# An antibody Fv against an enterobacterial protein-tyrosine-phosphatase

A tyrosine sits in a loop just past the end of a helix on this protein-tyrosine-phosphatase from Enterobacteriaceae, and the heavy chain of an antibody Fv is modelled against it. All structures and binding effects described here are computed predictions, not measurements.

The target sequence is: MGGITLRHILVVCTGNICRSPAAAGLLAAQLEGNVASAGIHALSGHRADARAMRLAERRGVSLYGHQARQLTRQMCRHSDLILAMERGHIGYIANMAPEALGKTLLLGHWLDSPEIADPWQESDARFEQIFSHIERAVGRWVSVLNASYQHQGQR

The starting Fv is: VH: QVQLVQSGAEVKKPGASVKVSCKASGYTLDGSQISWVRQAPGQGIEWMGWIFFYSGTTNYAQKVQGRVTMTTDRSTSTAYMDLRSLRSDDTAVYYCARWQNNYNSSGGFRGTTVVWGQGTTVTVSS VL: DVVMTQSPLSLPVTLGQPASISCRSSQSFLSSNVVTIFNWFQQRPGQSPRRLIYKISNRDSGVPDRFSGSGSGTDFTLKISRVEAEDVGFYYCMQQIYGPYTFGGGTKVEIK

Modelled complex:
Amino acid sequence: MGGITLRHILVVCTGNICRSPAAAGLLAAQLEGNVASAGIHALSGHRADARAMRLAERRGVSLYGHQARQLTRQMCRHSDLILAMERGHIGYIANMAPEALGKTLLLGHWLDSPEIADPWQESDARFEQIFSHIERAVGRWVSVLNASYQHQGQR
Amino acid sequence: QVQLVQSGAEVKKPGASVKVSCKASGYTLDGSQISWVRQAPGQGIEWMGWIFFYSGTTNYAQKVQGRVTMTTDRSTSTAYMDLRSLRSDDTAVYYCARWQNNYNSSGGFRGTTVVWGQGTTVTVSS
Amino acid sequence: DVVMTQSPLSLPVTLGQPASISCRSSQSFLSSNVVTIFNWFQQRPGQSPRRLIYKISNRDSGVPDRFSGSGSGTDFTLKISRVEAEDVGFYYCMQQIYGPYTFGGGTKVEIK
């Protein structure tokens, strides 16, 4: 009985330049509502990493307008769903905004490998592997949410 | 406000090439995807490809793969589409379209806007 | 490539009456989120295309509320609840999730 579209999704990683901007961009292209991102130790004001930007563009998604920003408690409270990359990110959120824990899940929740590794300082090949991991995770979330949406007309 | 102004009409012989320009005024195109389409007389719209203005990342339609090159010039806010080895069935109106992601002040994605150029008629004939 | 098939090709309508245009995609993207790939464009005679609807059902800025989009699976519909004279022209569906982006063949709306 998924009768309500999520209006505010927040994607969280560490620096807010690689994983969470890519995931937010891919989600936003395929979902209704607002998808934003933030970092638990953000490189505030920085653009998305050039490799993340290039790989998202190959999927038709621009990260050009992204500016990294520090995660705040207010962002957590404003969001309907929070998607993190690693269990450590969830731990950070639980400490800072415990009221948001019940709406905080891993982006990779639906996958066999639910934690998404940090691509920082990795080879281009490893970065691409991690980006593919993000894509699979996003695909599952979009599939799940769309399936819930398709039940809106059912009793 | 972004307005897109395309170069003027072209008449070409088979085997020649054409380069159509698409220039923004009042804005940078750095965050934009520029798509190119064409519309043959009395026909529907056919996608030719796109280019991300800042990075130069491209994707071309299979039908024109190998004959098309899309480029950008950031200093003039201009995108170009170069179509080579022209054939009579390349006769069409060519359009550029700017796709721009919009973000709110909190960094959230708000949607995509699209703005079209006025079109450039390319005629390939004797 | 995803093929987009529109019907009807020509749609003569009476002013003030509803109009409906169908678009069928050759692929259903069960895991690829069909909801986000469908747009509707209007092209008035002698003009560039203008987007009306994005993400299946969302009206673009400045689009009158008489235009609505709906659909699921492979079948999508643009409706005009009360046709006005300025609605004359061609209408195209379009998918944009995967390159190549593809358009439907178009539907000519004219006043009879």
């Amino acid at each position: 009985m998924g009768g309500i579209t999520l209006r505010h999704i927040l994607v969280v990683c560490t620096g807010n330049i690689c994983r969470s901007p890519a995931a937010a961009g891919l989600l936003a292209a395929q979902l209704e509502g607002n998808v934003a991102s933030a970092g638990i130790h953000a490189l505030s004001g920085h653009r998305a990493d050039a490799r993340a930007m290039r790989l998202a563009e190959r999927r038709g998604v621009s990260l050009y307008g992204h500016q990294a920003r520090q995660l705040t408690r207010q962002m957590c409270r404003h969001s309907d769903l929070i998607l993190a990359m690693e269990r450590g990110h969830i731990g950070y959120i639980a400490n800072m905004a415990p009221e948001a824990l019940g709406k905080t899940l891993l982006l990779g929740h639906w996958l066999d490998s639910p934690e998404i590794a940090d691509p920082w300082q990795e080879s281009d090949a490893r970065f691409e592997q991690i980006f593919s991991h993000i894509e699979r995770a996003v695909g599952r979330w979009v599939s799940v949410l769309n399936a819930s949406y398709q039940h809106q007309g059912q009793r | 406000q972004v307005q897109l102004v395309q170069s003027g009409a072209e008449v070409k012989k088979p085997g020649a090439s054409v380069k159509v320009s698409c220039k923004a005024s009042g804005y940078t195109l750095d965050g934009s995807q520029i798509s190119w389409v064409r519309q043959a007389p009395g026909q529907g719209i056919e996608w030719m490809g796109w280019i991300f203005f800042y990075s130069g990342t491209t994707n071309y339609a299979q039908k024109v793969q190998g004959r098309v090159t899309m480029t950008t010039d950031r200093s003039t806010s201009t995108a170009y589409m170069d179509l080579r080895s022209l054939r009579s069935d390349d006769t069409a109106v060519y359009y550029c379209a700017r796709w721009q992601n919009n973000y709110n002040s909190s960094g959230g994605f708000r949607g995509t806007t699209v703005v079209w150029g006025q079109g450039t008629t390319v005629t390939v004939s004797s | 490539d995803v093929v987009m098939t529109q019907s009807p090709l020509s749609l003569p309508v009476t002013l003030g009456q509803p109009a409906s245009i169908s678009c069928r995609s050759s692929q259903s993207f069960l895991s690829s989120n069909v909801v986000t790939i469908f747009n509707w464009f209007q092209q008035r005679p002698g003009q560039s295309p203008r987007r009306l609807i994005y993400k299946i059902s969302n009206r673009d800025s400045g689009v009158p509320d008489r235009f609505s989009g709906s659909g699921s699976g492979t079948d999508f519909t643009l409706k005009i609840s009360r046709v006005e004279a300025e609605d004359v022209g061609f209408y195209y569906c379009m998918q944009q999730i995967y390159g190549p982006y593809t358009f439907g063949g178009g539907t000519k709306v004219e006043i009879k």

Numbering runs sequentially along each chain and follows no antibody scheme. The tyrosine is target Tyr64, which meets heavy Asp30 and Tyr54. Heavy CDR-H2 also reaches the helical Glu57 of the target, while light CDR-L2 lies against target Ala28 to Glu32. Each design is made from the current lead and compared with it, beginning with the starting Fv.

## The Glu57 to Tyr64 stretch and the light-chain flank

The first design is heavy W50N + light N33M. Heavy Trp50, in CDR-H2, only grazes target Glu57 and Gly60, and light Asn33, in CDR-L1, has no lasting partner. The pair is predicted to be neutral and is not kept. Asn50 makes no persistent contact, while Met33 brushes target Gln30 and Gly139. Light Val34 gains a backbone hydrogen bond to Gln30 and heavy Asn101 loses its bond to the Ser62 backbone, changes that may offset each other.

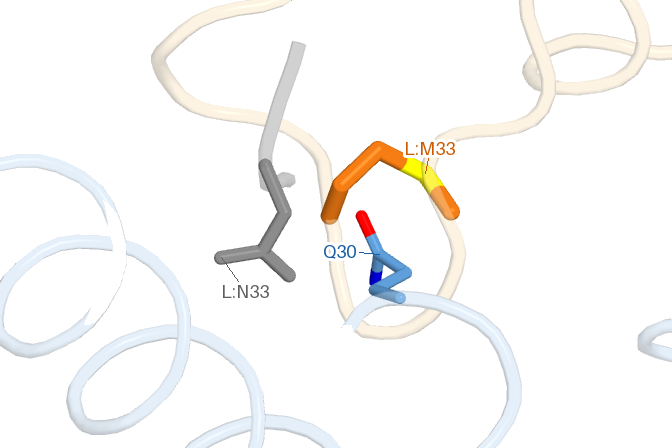
Light N33M near target Gln30, with the old binder overlaid on the new pose, the old side chain in gray, the new one in orange and the target in blue. These views use one predicted model apiece and draw its polar contacts as dashes; some don't hold up in repeat predictions, and the text doesn't count them.

Heavy G31M replaces a CDR-H1 glycine that lightly touches target Ser62 and Tyr64. Predicted affinity falls sharply, and the Fv can no longer be placed reliably on the target. A long methionine side chain may simply not fit this close to the loop.

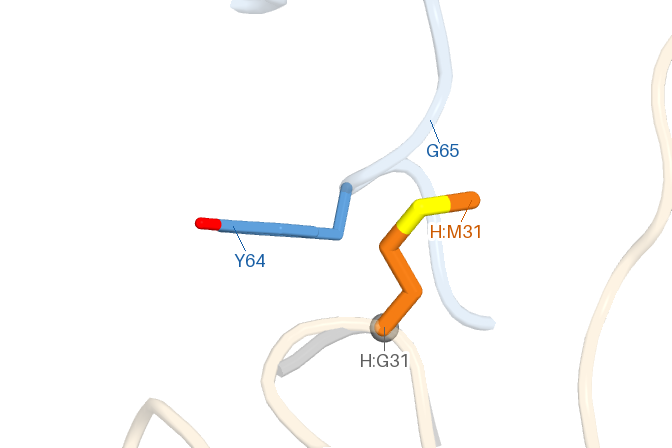
Heavy G31M with target Tyr64 and Gly65.

Next comes heavy F52V + R110P. The Phe52 ring in CDR-H2 lies across target Glu57, Gly60, Val61 and Ser62, whereas Arg110 in CDR-H3 has no regular contact. This design ranks far worse, with no trustworthy binding mode. Valine probably cannot cover the backbone that a glycine leaves exposed to a flat ring, though the proline could also distort CDR-H3.

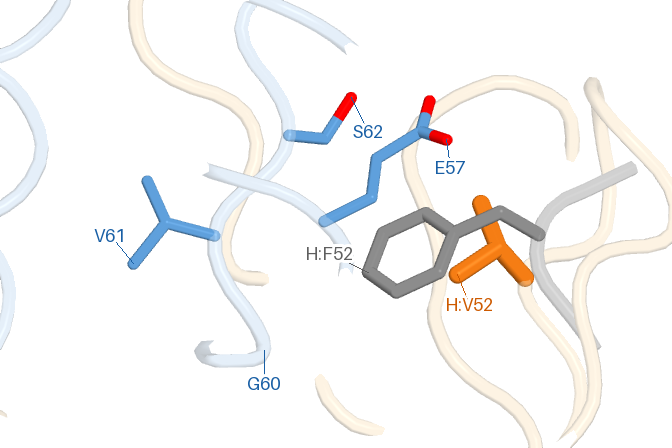
Heavy F52V with target Glu57, Gly60, Val61 and Ser62.

Light S32D + N33V changes adjacent CDR-L1 residues, neither of which holds on to the target. Predicted affinity is essentially unchanged, so the starting Fv remains the lead. The new side chains find no partners either, which suggests a tolerant edge of the interface in this pose.

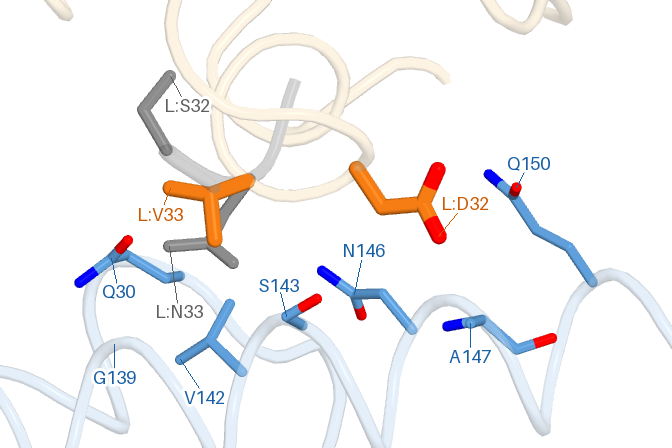
Light S32D + N33V with target residues including Gln30, Gly139, Val142 and Ser143.

Heavy F52L + F109A takes away the same CDR-H2 ring along with CDR-H3 Phe109, which rests on target Ala28 and forms a backbone hydrogen bond with Val35. The pair is predicted to be strongly deleterious, and the model settles on no convincing complex. Both aliphatic replacements now point to a need for the ring at heavy 52, but each comes with another substitution that could share the blame.

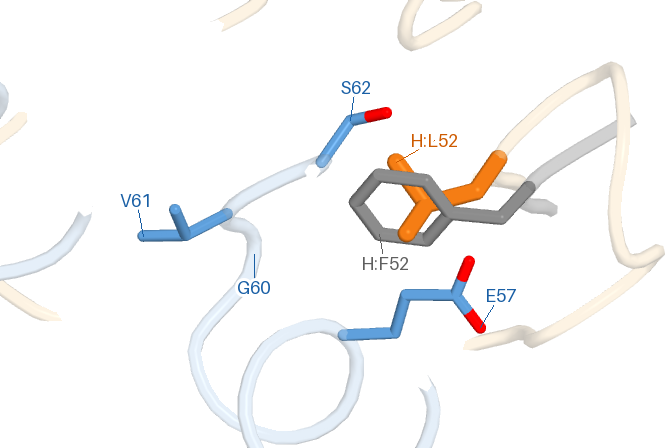
Heavy F52L with target Glu57, Gly60, Val61 and Ser62.

Heavy Y54W enlarges the CDR-H2 aromatic that leans on target Tyr64. It ranks level with the current lead and is set aside. The indole keeps Tyr64, reaches Met53 and Glu57, and hydrogen bonds to the latter, but light Asn58 loses its bond to target Glu32. A larger ring seems to fit here without any net gain.

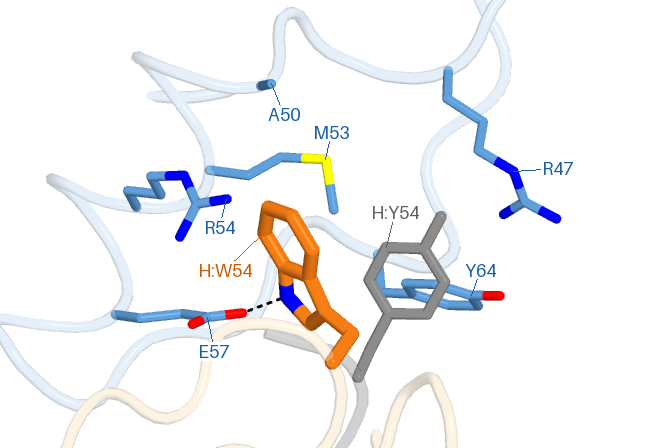
Heavy Y54W with target residues including Met53, Glu57 and Tyr64.

In heavy T28G + T57S, Thr28 of CDR-H1 is out of steady contact, while Thr57 of CDR-H2 hydrogen bonds to target Glu57. The design is expected to reduce affinity. Ser57 keeps that bond and Gly28 remains unengaged, so the contacts do not explain the drop. Losing two β-branched residues might loosen the loops.

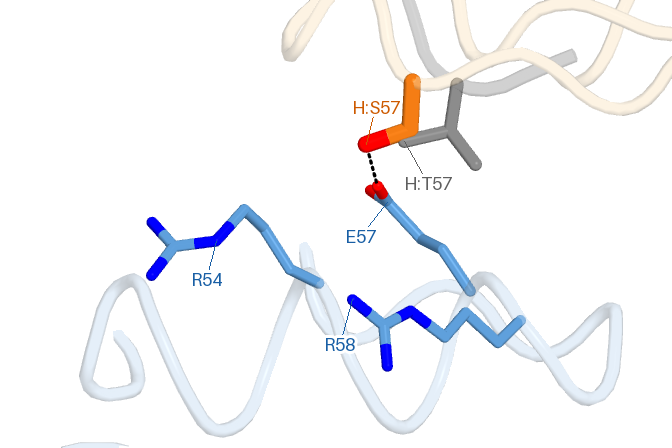
Heavy T57S with target Arg54, Glu57 and Arg58.

## CDR-L1, CDR-L3 and the helix end at Arg59

Light I37V + Y98G shrinks a residue in CDR-L1 and another in CDR-L3, neither in sustained contact with the target. Predicted affinity rises, and this becomes the current lead. Val37 just reaches target Ala29, and Gly98 skims Arg58 and Arg59. The more substantial changes lie elsewhere: heavy Trp50 settles against Arg59 and Gly60, and light Gln96 hydrogen bonds to the Arg59 backbone, although heavy Tyr103 gives up its bond to the Ser62 backbone. Removing bulk plausibly lets the helix end sit closer, but neither substitution can be credited alone.

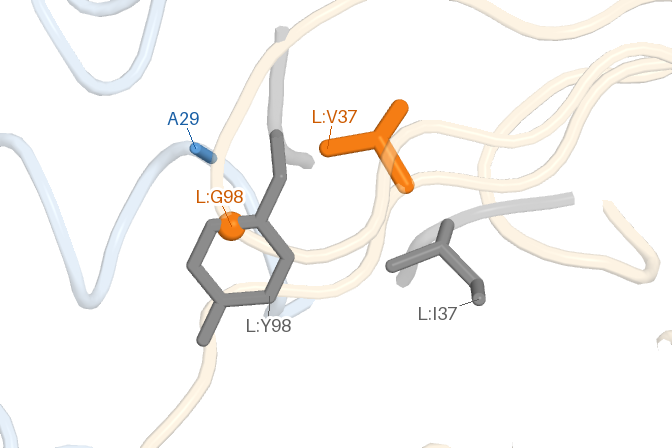
Light I37V + Y98G near target Ala29, with the old binder overlaid on the new pose.

Heavy S55A + light G99H alters a CDR-H2 serine that hydrogen bonds to target Glu57 and a CDR-L3 glycine in glancing contact with Arg58. This is expected to hurt badly, and the placement of the Fv becomes uncertain. Alanine has no hydroxyl to offer the carboxylate, and histidine may crowd the helix. Either could be responsible.

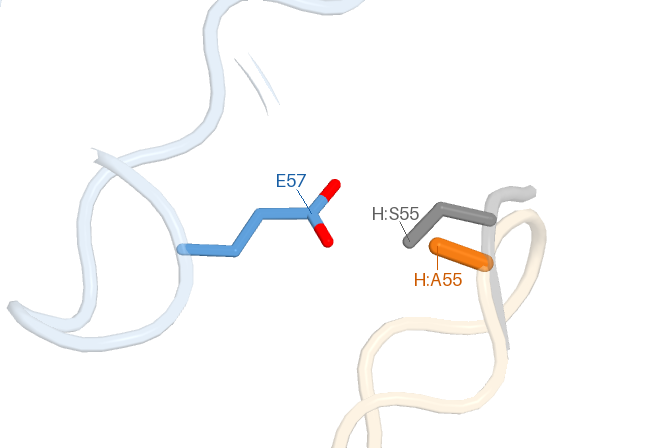
Heavy S55A with target Glu57.

Light N33W + V35H puts rings into CDR-L1, where in the current lead Asn33 touches target Arg136 and Val35 sits against Leu26 and Gln30. The design ranks worse. Trp33 spreads over Leu26, Glu135 and Gly139, with a backbone hydrogen bond to Gln30, and His35 meets Leu26, Ala29, Arg59 and Val61. However, heavy Trp50 comes away from Arg59 and Gly60, and light Lys55 from Gln30. The rings appear to buy local contact at the expense of the fit elsewhere.

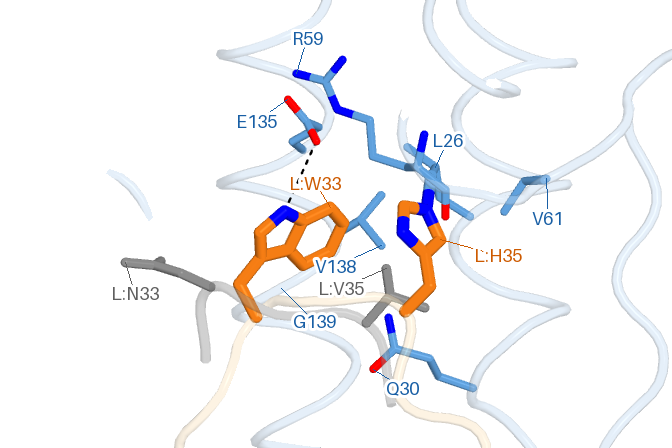
Light N33W + V35H with target residues including Leu26, Gln30, Arg59 and Glu135, with the old binder overlaid on the new pose.

Heavy S55P + light S32T revisits the serine bonded to target Glu57, together with a CDR-L1 serine that has no stable partner. The result is a large fall in predicted affinity. Pro55 makes only slight contact with Glu57, and Thr32 stays clear of the target. Light Val35 gains Arg59 and Val61, while heavy Trp50 loses Arg59. Since light 32 has already accepted aspartate, the missing hydroxyl at heavy 55, shared with the alanine design, is the likelier cause. Proline may strain the turn as well.

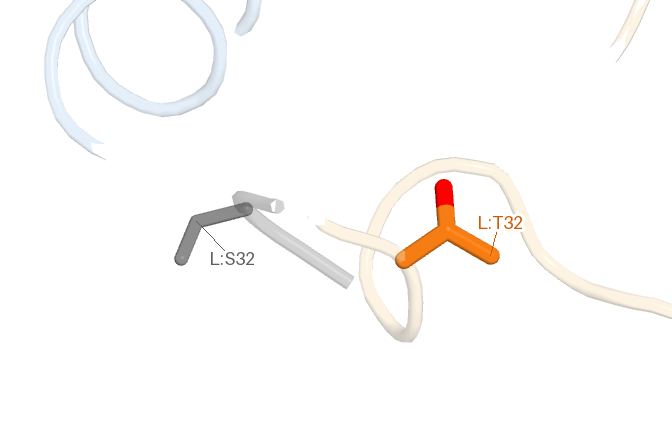
Light S32T with the old binder overlaid on the new pose and no target residue near enough to be drawn.

## CDR-H3 and the Ala24 to Ala28 helix face

Heavy N102P changes a CDR-H3 residue that makes no consistent contact. It is predicted to be beneficial and is carried into the new lead. The proline has no steady partner in this model either, but its neighbours gain some: heavy Asn101 closes on target Ser62, and Tyr103 on Ala24 and Gly25. Light Lys55 slips off Gln30. Proline restricts the backbone, so it probably holds the loop in a shape that presents Tyr103 to the helix.

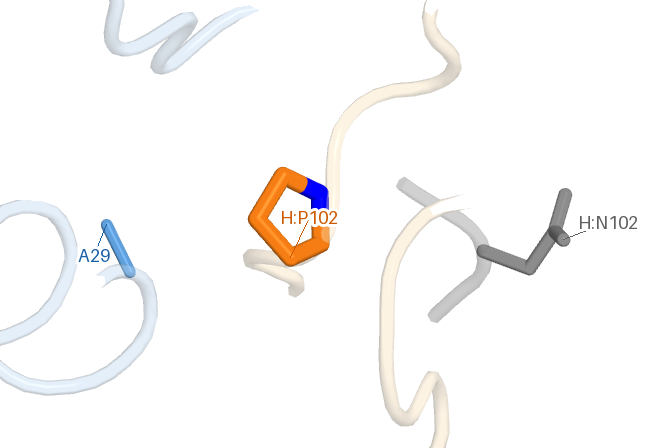
Heavy N102P near target Ala29, with the old binder overlaid on the new pose.

Heavy Y103N + light K55F changes two well-connected residues. Tyr103 now nestles among target Ala24, Gly25, Ala28, Leu63 and His66, hydrogen bonding to Ser37 and His66. Lys55, in CDR-L2, bonds to the backbone of Ala28 and Leu31 and lies along Ala29 and Leu31. The pair is expected to reduce affinity. The Fv shifts, leaving Asn103 with only a faint touch on Gly65 and Phe55 against Gln30, Leu31, Val142 and Asn146. Heavy Asn101 loses its packing against Ser62, and heavy Ser105 loses Ser37 and His66. Asparagine is likely too small for the tyrosine's niche, and phenylalanine cannot donate hydrogen bonds to carbonyls at a helix end, so both may contribute.

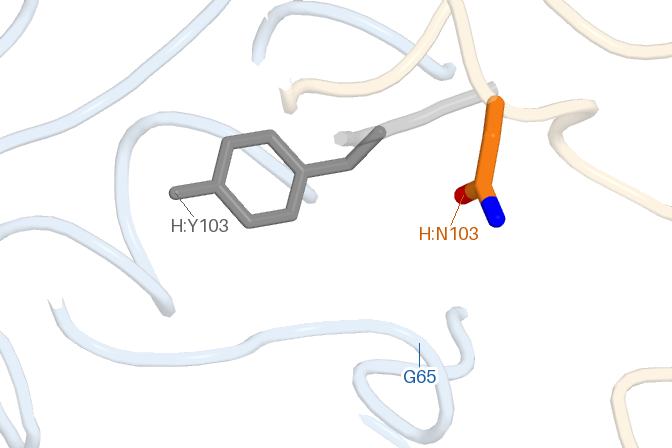
Heavy Y103N near target Gly65, with the old binder overlaid on the new pose.

## CDR-H1 and CDR-L1 on either side of the site

Heavy G31D + light P100T returns to the glycine that skirts target Ser62 and Tyr64, and also changes a CDR-L3 proline with no enduring contact. The design ranks better and takes over as the current lead. Asp31 rests against Tyr64, while Thr100 stays unengaged. Heavy Ser105 gains a backbone hydrogen bond with Gly65, and light Val37 and Lys55 contact Gln30. In exchange, light Val35 loses Leu26 and light Gln96 its bond to Arg59. A short polar side chain may fit at heavy 31 where methionine apparently does not, though releasing the CDR-L3 proline could equally account for the gain.

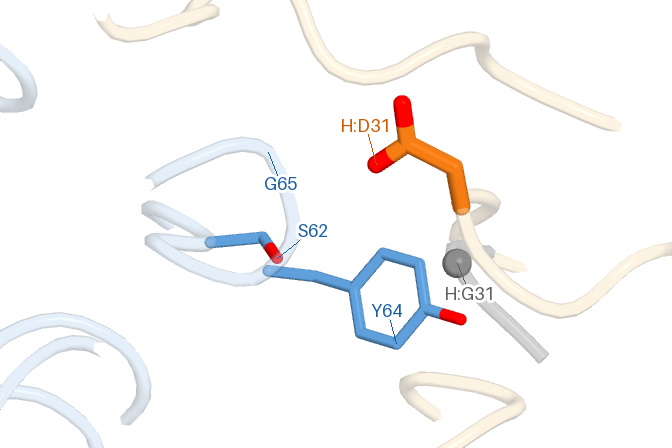
Heavy G31D with target Ser62, Tyr64 and Gly65.

In heavy Q33L + light V35I, Gln33 of CDR-H1 is in marginal contact with target Gly60, and Val35 lies against Gln30 and Val61. This is expected neither to help nor to hurt, and the lead stands. Leu33 is as marginal as the glutamine. Ile35 contacts Leu26, Gln30 and Arg59, but light Gly99 loses a backbone hydrogen bond with Arg59, so the extra methylene seems mainly to redistribute contacts.

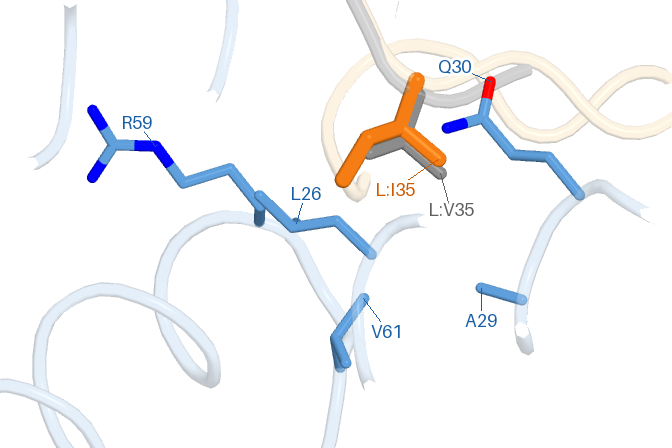
Light V35I with target Leu26, Ala29, Gln30, Arg59 and Val61.

## The complex as a whole

The best design carries heavy G31D + N102P and light I37V + Y98G + P100T. It ranks far better than the starting Fv, and its interface is modelled with confidence.

Its sequence is: VH: QVQLVQSGAEVKKPGASVKVSCKASGYTLDDSQISWVRQAPGQGIEWMGWIFFYSGTTNYAQKVQGRVTMTTDRSTSTAYMDLRSLRSDDTAVYYCARWQNPYNSSGGFRGTTVVWGQGTTVTVSS VL: DVVMTQSPLSLPVTLGQPASISCRSSQSFLSSNVVTVFNWFQQRPGQSPRRLIYKISNRDSGVPDRFSGSGSGTDFTLKISRVEAEDVGFYYCMQQIGGTYTFGGGTKVEIK

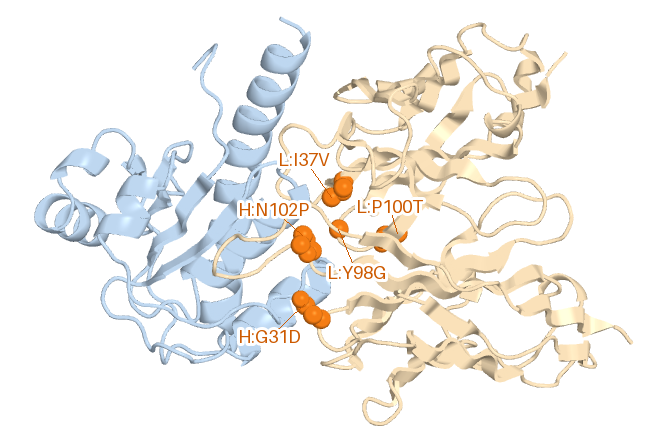
The final complex, with the target in pale blue, the Fv in pale orange and the side chains that differ from the start as orange spheres.

## What this target wants

On the heavy chain, the predictions favor an aromatic ring at 52 over target Gly60 to Ser62, and hydroxyls at 55 and 57 for Glu57, with threonine the safer choice at 57. Target Tyr64 is served by aspartates at heavy 30 and 31 and by tyrosine or tryptophan at 54. In CDR-H3, proline at 102 appears to position Tyr103 between the small residues of the helix face and His66, while Ser105 adds backbone hydrogen bonds.

On the light chain, they favor lysine at 55 for the backbone of target Ala28 and Leu31, modest aliphatic residues at 35 and 37, and glycines at 98 and 99 beside the Arg59 helix end. Most of these preferences come from paired substitutions, so they are less certain than the one for heavy Pro102.

The changes to avoid are methionine at heavy 31, loss of the heavy Phe52 ring or Ser55 hydroxyl, replacing heavy Tyr103 and light Lys55 together, and paired bulky rings in CDR-L1. On this surface, predicted affinity seems to depend more on how the loops seat than on how much a new side chain touches.